# Mutating a nanobody against a bacterial GP-PDE domain protein

The target is a bacterial protein containing a GP-PDE (glycerophosphodiester phosphodiesterase) domain.

Target sequence: MLPSGRFPVMVVAHRGFSGSAPENTMIAFKKGMEAGSDMIELDVRLSKDGEVAVIHDESLERTTSGKGRVIDLTLDELKKLDAGSKFHSSFSGERIPALREVLQLTYGQILVNIELKKGDYGRWTIFDLADRALREVEKVGMVDRVLFSSFDPSVLERLVKVNARIPVAYLYNKPWNFPREVTEGRPFLTLNCRKTVLTRENISRAHQEGIRIGVYTLNTEEEMERFIDLKVDAIITDYPDRLIKILKKKY

The binder is a nanobody (VHH) of 124 residues.

Starting design: EVQLVESGGGLVQPGGSLRLSCAASGFSLSSPFIIGWVRRAPGKGEELVARILTALGYTSYADSVKGRFTISADISKNTAYLQMNSLRVEDTAVYYCARFRAGFFLFDAYVDYWGQGTLVTVSS

In silico complex, binder last:
């Protein structure tokens, strides 16, 4: 049997269980799985040597012991940095993962949303990032368990042309009334929207056209209950435990 | 109201062919919905047989039916079809048309709406 969802709303752990562990680290992903999430979400960028690193910011300072830009260090150099202590000292020793490591950890366990970040990649492009990330997914045998997301619609179009079976989610943060304002004729089936731009009306219109709506980032129980009521298809949260508790009580 | 109405089931000899139809109402196959068939043989669980992502035409099949079954959609009739060729006794089952959750993955088998089912019996 193919897997089926437990709830009508998918639980997506934003950068892992980032409310209780350092974002985009192996421990955050482990905790996201332990909490019972349907999917983890993570951010990828390219290192100097073209390897796929899991980290949100172009720069290193907010989440790691390092300074400067991700693109200026090789993967080996990135992996020497501490990626846990800035969240809390008890996480000292957590590292920036390679995408490959996260895919190996999650294989057979959970779905993975890979966000392809816009940014300056030096001699590389976001298309190089997409191609290399997809190659890692293929090497592990996880094509059927991965979704790619981006604010860059052109990289998503490229992925759909390469392999139409790979789902994409278009990240969007501007007000809209009708799905065609967002998709502009592109074949996107999932829109992941900022909470501030979603209404009962535009969610309903998307559903009438076969388009799924994910919402980011909901961290309070009040917000979660509101958007469950609005019938979103997925909630991206730093606190998957809170969301699962609500969904188990409701369903 | 979303409805899925199957037709075309029946008795067929091994090696024969049959075409199932699934007439959809309450939504348009010109939009990108996932529709397909799940079958249930006596005493067995549910098996996802085939799906089509309407409007875009992408399909997927169970390994057990690849090369023998073809799923298609006719947008003008708002109807999906399952052409079943080279039928075998083990294809005997009740076949349910389903509209699947437009999930993050084409092979996600969560079903939003079920049809009533149509029986296919393959026997000599």
């Amino acid at each position: 049997m193919l897997p089926s969802g437990r709830f009508p709303v998918m639980v997506v752990a934003h950068r892992g269980f980032s409310g209780s562990a350092p974002e985009n680290t192996m421990i955050a992903f482990k905790k996201g799985m332990e909490a019972g999430s349907d999917m983890i979400e993570l951010d990828v960028r390219l290192s100097k040597d073209g390897e796929v690193a899991v980290i949100h910011d172009e720069s290193l300072e907010r989440t790691t012991s390092g300074k400067g830009r991700v693109i200026d260090l090789t993967l080996d150099e990135l992996k020497k940095l501490d990626a846990g202590s800035k969240f809390h000292s008890s996480f000292s020793g957590e590292r920036i993962p390679a995408l490959r490591e996260v895919l190996q950890l999650t294989y057979g366990q959970i779905l993975v949303n890979i966000e392809l970040k816009k940014g300056d990649y030096g001699r590389w492009t976001i298309f190089d990032l997409a191609d290399r990330a997809l190659r890692e997914v293929e090497k592990v045998g996880m094509v059927d368990r991965v979704l790619f997301s981006s604010f860059d619609p052109s990289v998503l179009e490229r992925l759909v042309k390469v392999n139409a079976r790979i789902p994409v989610a278009y990240l969007y943060n501007k007000p809209w009334n009708f799905p065609r304002e967002v998709t502009e004729g592109r074949p996107f089936l999932t829109l992941n929207c900022r909470k501030t731009v979603l209404t009962r009306e535009n969610i309903s219109r998307a559903h009438q056209e076969g388009i799924r709506i994910g919402v980011y980032t909901l961290n309070t129980e009040e917000e979660m209950e509101r958007f469950i009521d609005l019938k979103v298809d997925a909630i991206i949260t730093d606190y998957p435990d809170r969301l699962i508790k609500i969904l188990k009580k409701k369903y | 109201e979303v409805q899925l109405v199957e037709s075309g089931g029946g008795l067929v000899q091994p090696g024969g062919s049959l075409r199932l139809s699934c007439a959809a109402s309450g939504f348009s196959l010109s939009s990108p919905f996932i529709i397909g068939w799940v079958r249930r043989a006596p005493g067995k669980g549910e098996e996802l047989v085939a799906r089509i992502l309407t409007a875009l035409g992408y399909t997927s099949y169970a390994d057990s039916v690849k090369g023998r079954f073809t799923i298609s959609a006719d947008i003008s009739k708002n109807t999906a079809y399952l052409q079943m060729n080279s039928l075998r006794v083990e294809d005997t089952a009740v076949y349910y048309c389903a509209r699947f959750r437009a999930g993050f993955f084409l092979f996600d088998a969560y079903v939003d709406y079920w049809g009533q089912g149509t029986l296919v019996t393959v026997s000599s």

The site on the target combines strand residues, including M10, M39, L111, L147 and R212, with loop residues such as R145, R165, P187 and L189, and the end of a helix at Q208 and E209. In the starting design, the nanobody's CDR1 loop lies by that helix end, CDR2 meets the loops bearing R165 and P187, and CDR3 reaches the strands. Numbering runs sequentially along each chain and follows no antibody scheme.

All structures and outcomes here are computed predictions, and none has been checked by experiment. Each mutant is made from, and compared with, the running best, which is initially the starting design.

## F33→Y

Relative to the running best, F33→Y is predicted to disfavor complex formation. F33, in CDR1, rests against target E209 and G210, whereas the tyrosine mutant cannot be placed with confidence. Tyrosine adds only a hydroxyl, which may be hard to accommodate here, but without a reliable pose that remains a guess. F33 stays.

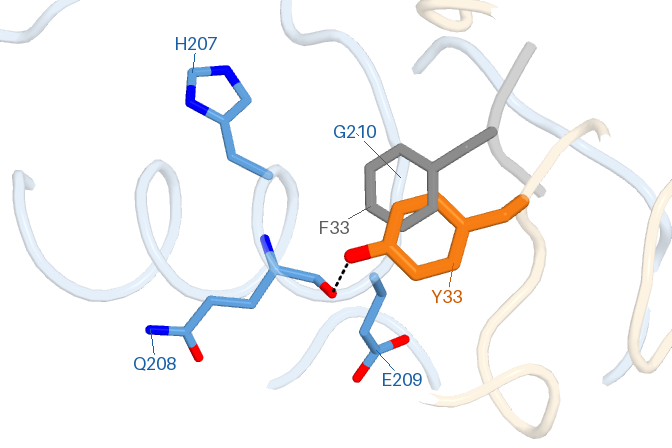
F33→Y beside target H207, Q208, E209 and G210, with the old side chain in gray, the new one in orange and target residues in blue. The close-ups each come from a single predicted structure, whose polar contacts are dashed; the text follows the consensus of the predictions, so the two can differ.

## A55→L

It would seem that A55→L leaves predicted affinity for the target higher. A55, in CDR2, makes no consistent contact, while the longer leucine reaches target P187, whose nonpolar ring is a natural partner. The binder also shifts, bringing its Y58 against target R165 and taking its S31 off target E209, so the benefit may not be purely local. L55 is carried forward.

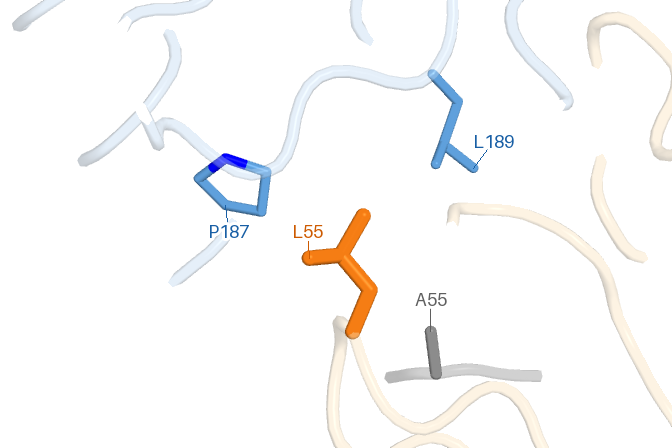
A55→L with target P187 and L189.

## F105→Q

With F105→Q in place, the target is expected to be engaged worse than by the running best. F105, in CDR3, sits among target M39, L111, D144, R145, V146, L147 and P167, a largely hydrophobic group. Glutamine retains only L111, and a new contact between binder P32 and target E209 does not compensate. A flexible polar amide is probably a poor substitute for a broad nonpolar ring. F105 stays.

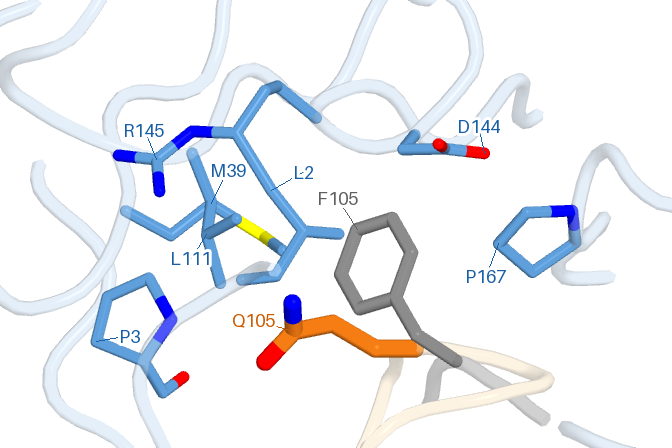
F105→Q among target residues including M39, L111, D144, R145 and P167.

## A102→P

Relative to the running best, A102→P seems to leave modelled complex formation about unchanged. This CDR3 position hydrogen-bonds to target R212 through its backbone, and proline preserves the bond, which may explain the tolerance. Binder P32 picks up a contact with target I211 to no evident advantage. The running best keeps A102.

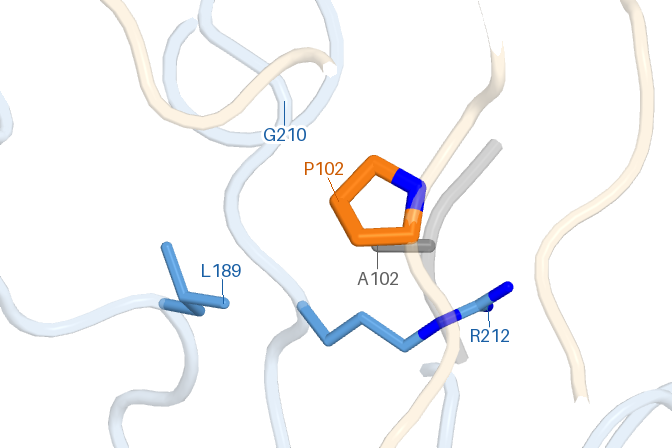
A102→P near target L189, G210 and R212.

## F33→S

F33→S would seem to leave predicted affinity much lower. In the running best, the binder's F33 ring lies across target Q208, E209 and G210; with serine, no dependable pose emerges. A small polar side chain presumably cannot cover the helix end as the ring does. The mutation is dropped.

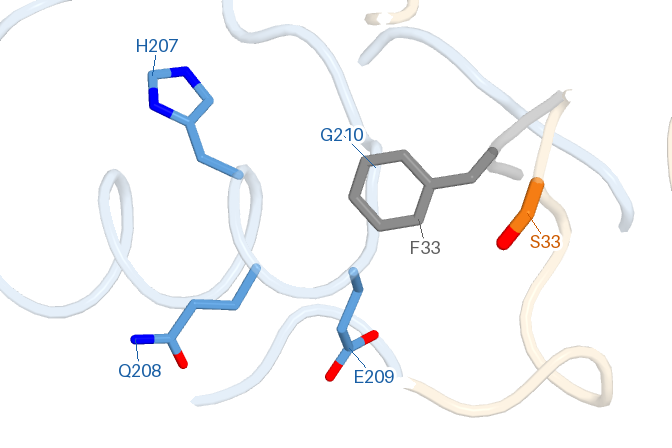
F33→S, laid onto the earlier design's pose, with target H207, Q208, E209 and G210.

## D108→K

With D108→K in place, the target is predicted to be engaged far worse than by the running best. D108, in CDR3, has no persistent target contact, and the lysine mutant's placement is uncertain, so contacts do not explain the result. Reversing the charge might disturb the loop or its electrostatic surroundings. D108 stays.

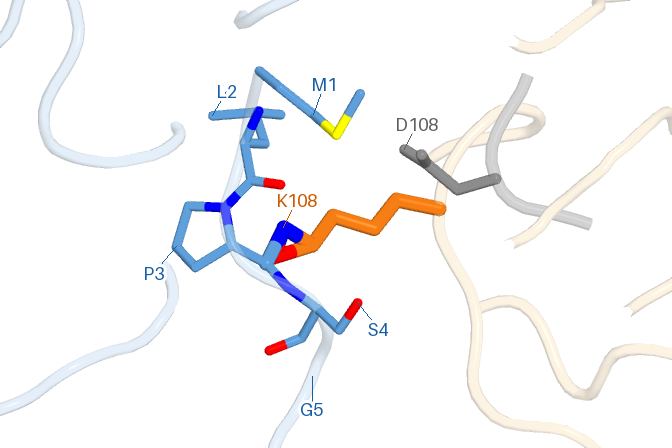
D108→K beside target M1, L2, P3, S4 and G5.

## F105→Y

Compared with the running best, F105→Y is computed to disfavor complex formation. Tyrosine keeps target L111 and P167 but loses M39 and the stretch from D144 to L147. Next door, binder F104 trades target R212 and D233 for M39 and N192. Taken with the glutamine mutant, this suggests that position 105 tolerates polar groups poorly, even on an aromatic ring. Phenylalanine is retained.

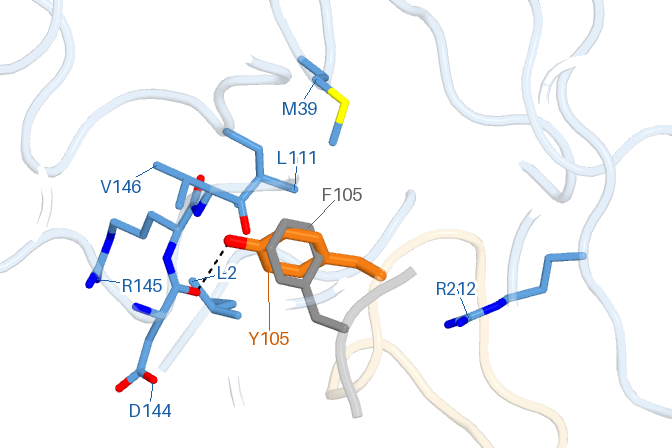
F105→Y with target residues including M39, L111, D144, R145 and V146.

## F33→V

It would seem that F33→V leaves computed affinity far lower. The phenylalanine's contacts with target Q208, E209 and G210 give way to an arrangement too uncertain to interpret. Valine is nonpolar but short and branched, so hydrophobicity alone appears insufficient; reach and a flat face probably matter too. F33 remains.

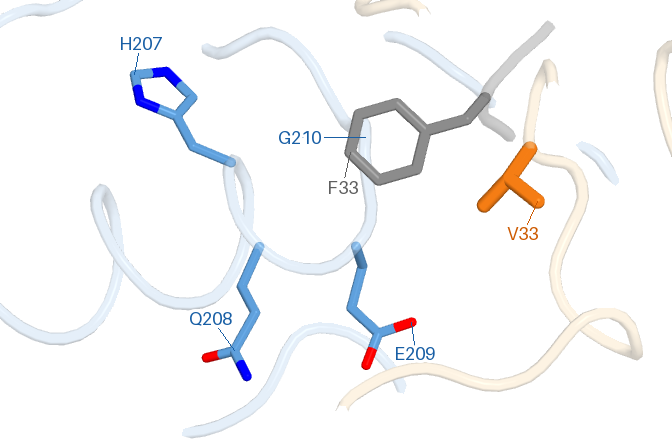
F33→V alongside target H207, Q208, E209 and G210.

## F104→T

With F104→T in place, modelled engagement of the target is worse than for the running best. F104, in CDR3, nestles among target M10, L147, T190, R212, D233 and A234, while threonine merely grazes R212. The pose moves: binder S31, R101 and F107 gain contacts with target E209, P8 and L111, respectively, and binder F105 loses target P167. These scattered gains apparently cannot replace a well-seated ring. F104 stays.

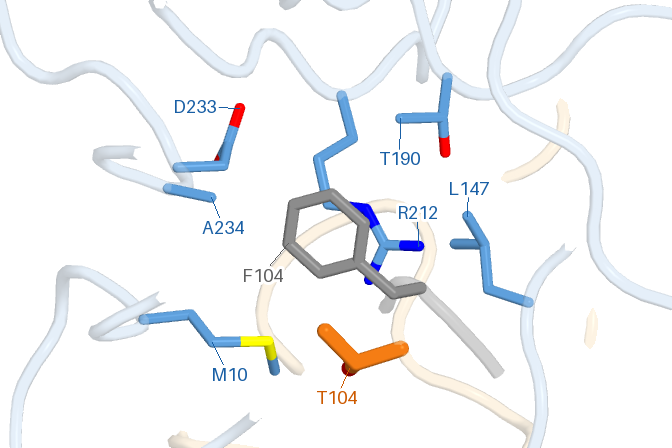
F104→T amid target M10, L147, T190, R212, D233 and A234.

## P32→G

Relative to the running best, P32→G is predicted to favor complex formation. P32, in CDR1, leans on target L189 and G210. Glycine exchanges that packing for a hydrogen bond between its backbone and that of target E209. Binder S31 also regains target E209, and binder L55 reaches target L189. Unlike proline, glycine has a backbone NH and wide conformational freedom, either of which could help the loop settle against the helix end. G32 joins L55 in the running best.

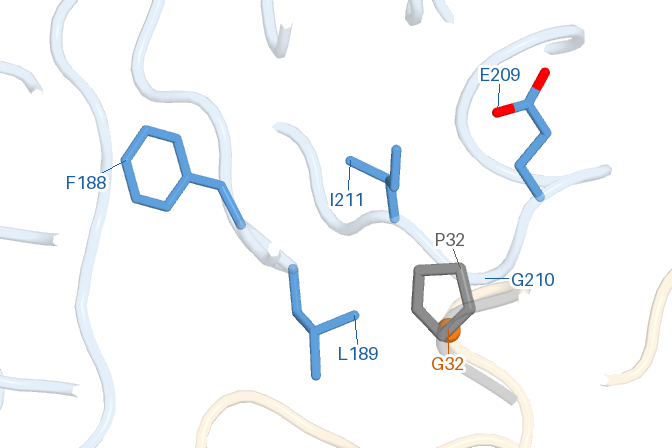
P32→G with target F188, L189, E209, G210 and I211.

## L55→A

The reversion L55→A would seem to leave predicted affinity about where it was. Leucine touches target P187 and L189, whereas alanine only brushes P187. Meanwhile binder L53 gains contact with target L189, and binder F105 loses target D144. L53 may be covering for the missing leucine. Since A55→L helps before G32 is present, a side chain's value appears to depend on the rest of the design. The running best keeps L55.

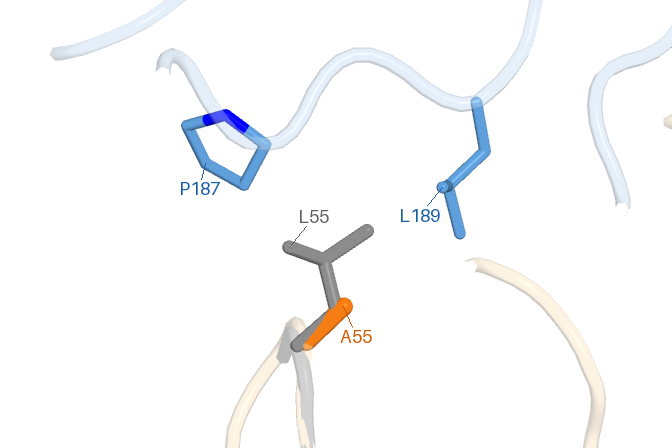
L55→A next to target P187 and L189.

## D108→W

With D108→W in place, the target is expected to be engaged about as well as by the running best. Binder D108 now touches target S4. Tryptophan instead lies against target L2, P3 and L111, and binder F107 gains contact with target D144. The added packing brings no clear benefit. Because this bulky neutral residue is tolerated, lysine's poor result more likely reflects its positive charge than its size or the loss of aspartate, although the backgrounds differ. D108 is kept.

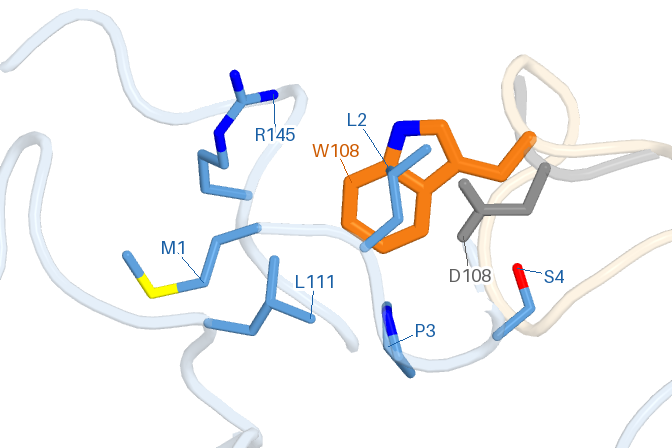
D108→W near target M1 to S4, L111 and R145.

## F33→H

Relative to the running best, F33→H is predicted to disfavor complex formation strongly. Histidine still lies against target E209 and G210, and replaces packing on Q208 with a hydrogen bond to its backbone. However, the binder shifts, its R101 loses a salt bridge to target D233, and its F105 leaves target D144. A smaller, more polar ring can look satisfactory locally while perhaps unsettling CDR3 across the interface. F33 stays.

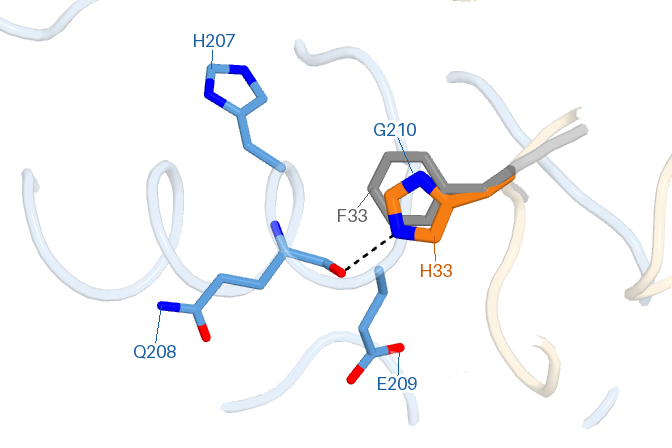
F33→H by target H207, Q208, E209 and G210.

## F107→W

It would seem that F107→W leaves predicted affinity higher. F107, in CDR3, makes only glancing contact with target D144. Tryptophan settles against target L111 and R145 and hydrogen-bonds to the D144 backbone. Its larger ring system carries an NH donor that phenylalanine lacks, which plausibly suits a spot offering both packing surface and a backbone carbonyl. W107 is carried forward.

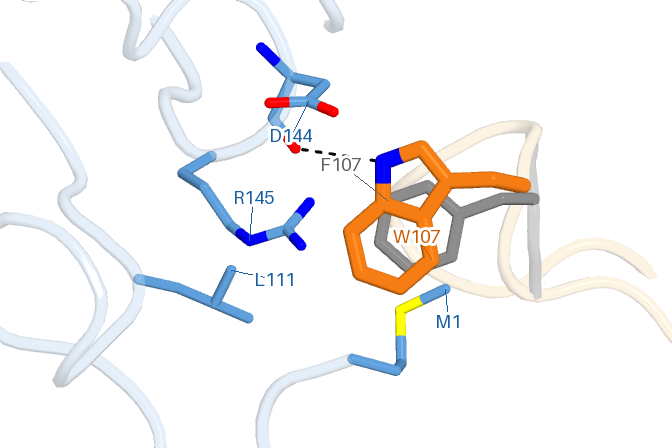
F107→W with target M1, L111, D144 and R145.

## F33→N

With F33→N in place, computed engagement of the target is far worse than for the running best. Asparagine hydrogen-bonds to the backbone of target Q208 but gives up the ring's packing from Q208 to G210. In CDR3, G103 loses its backbone hydrogen bond to target R212, W107 loses target L111, and R101 comes near the similarly positive target R212. As with histidine, a hydrogen bond seems a poor exchange for the phenyl ring. The mutation is not kept.

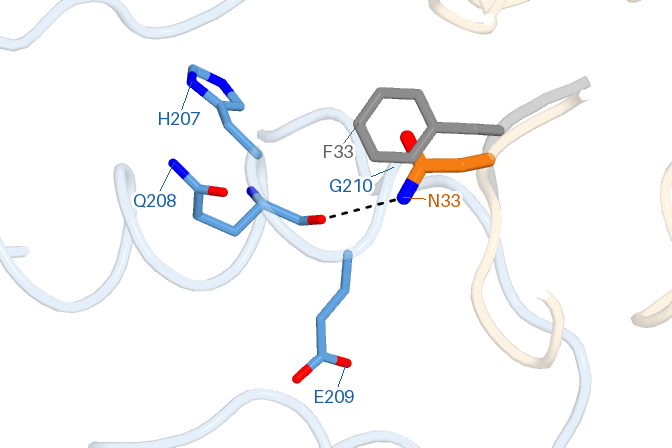
F33→N beside target H207, Q208, E209 and G210.

## The best design: P32→G/A55→L/F107→W

The best design overall carries P32→G/A55→L/F107→W. It is predicted to engage the target far better than the starting design, and its interface is modelled with confidence.

Final sequence: EVQLVESGGGLVQPGGSLRLSCAASGFSLSSGFIIGWVRRAPGKGEELVARILTLLGYTSYADSVKGRFTISADISKNTAYLQMNSLRVEDTAVYYCARFRAGFFLWDAYVDYWGQGTLVTVSS

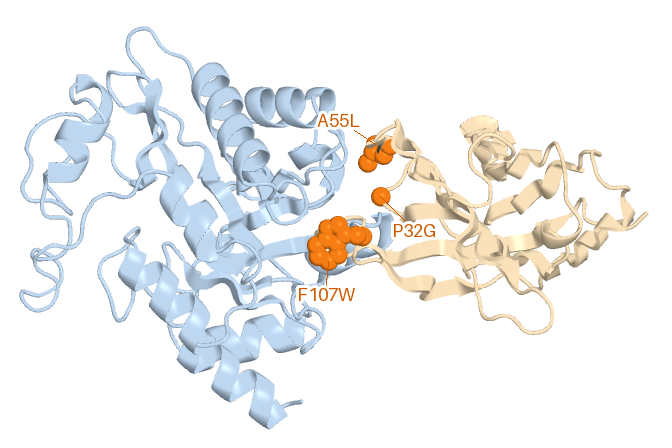
The whole final complex, with the target in pale blue, the binder in pale orange and the side chains that differ from the start as orange spheres.

## What this target wants from a binder

The predictions favor an interface carried by phenylalanines at binder positions 33, 104 and 105. F33 covers the target's helix end from Q208 to G210 and appears especially demanding: tyrosine fares worse, and serine, valine, histidine and asparagine far worse. F104 lies against the target's strands around M10, L147 and A234, while F105 occupies the neighboring patch around M39, L111 and V146. Both appear to need a large nonpolar side chain.

Around these anchors, the models favor glycine at binder position 32, bonded to the backbone of target E209, and tryptophan at 107, which combines packing with a hydrogen bond to target D144. Leucine at binder position 55 suits target P187 and L189, though alanine does about as well once G32 is present. The best design also pairs binder R101 with target D233, and the backbone of binder A102 and G103 with target R212. Proline at 102 and tryptophan at 108 are tolerated without clear gain.

The predictions argue against shrinking the phenylalanine anchors or making them more polar, even in return for a hydrogen bond, and against lysine, perhaps any positive charge, at binder position 108.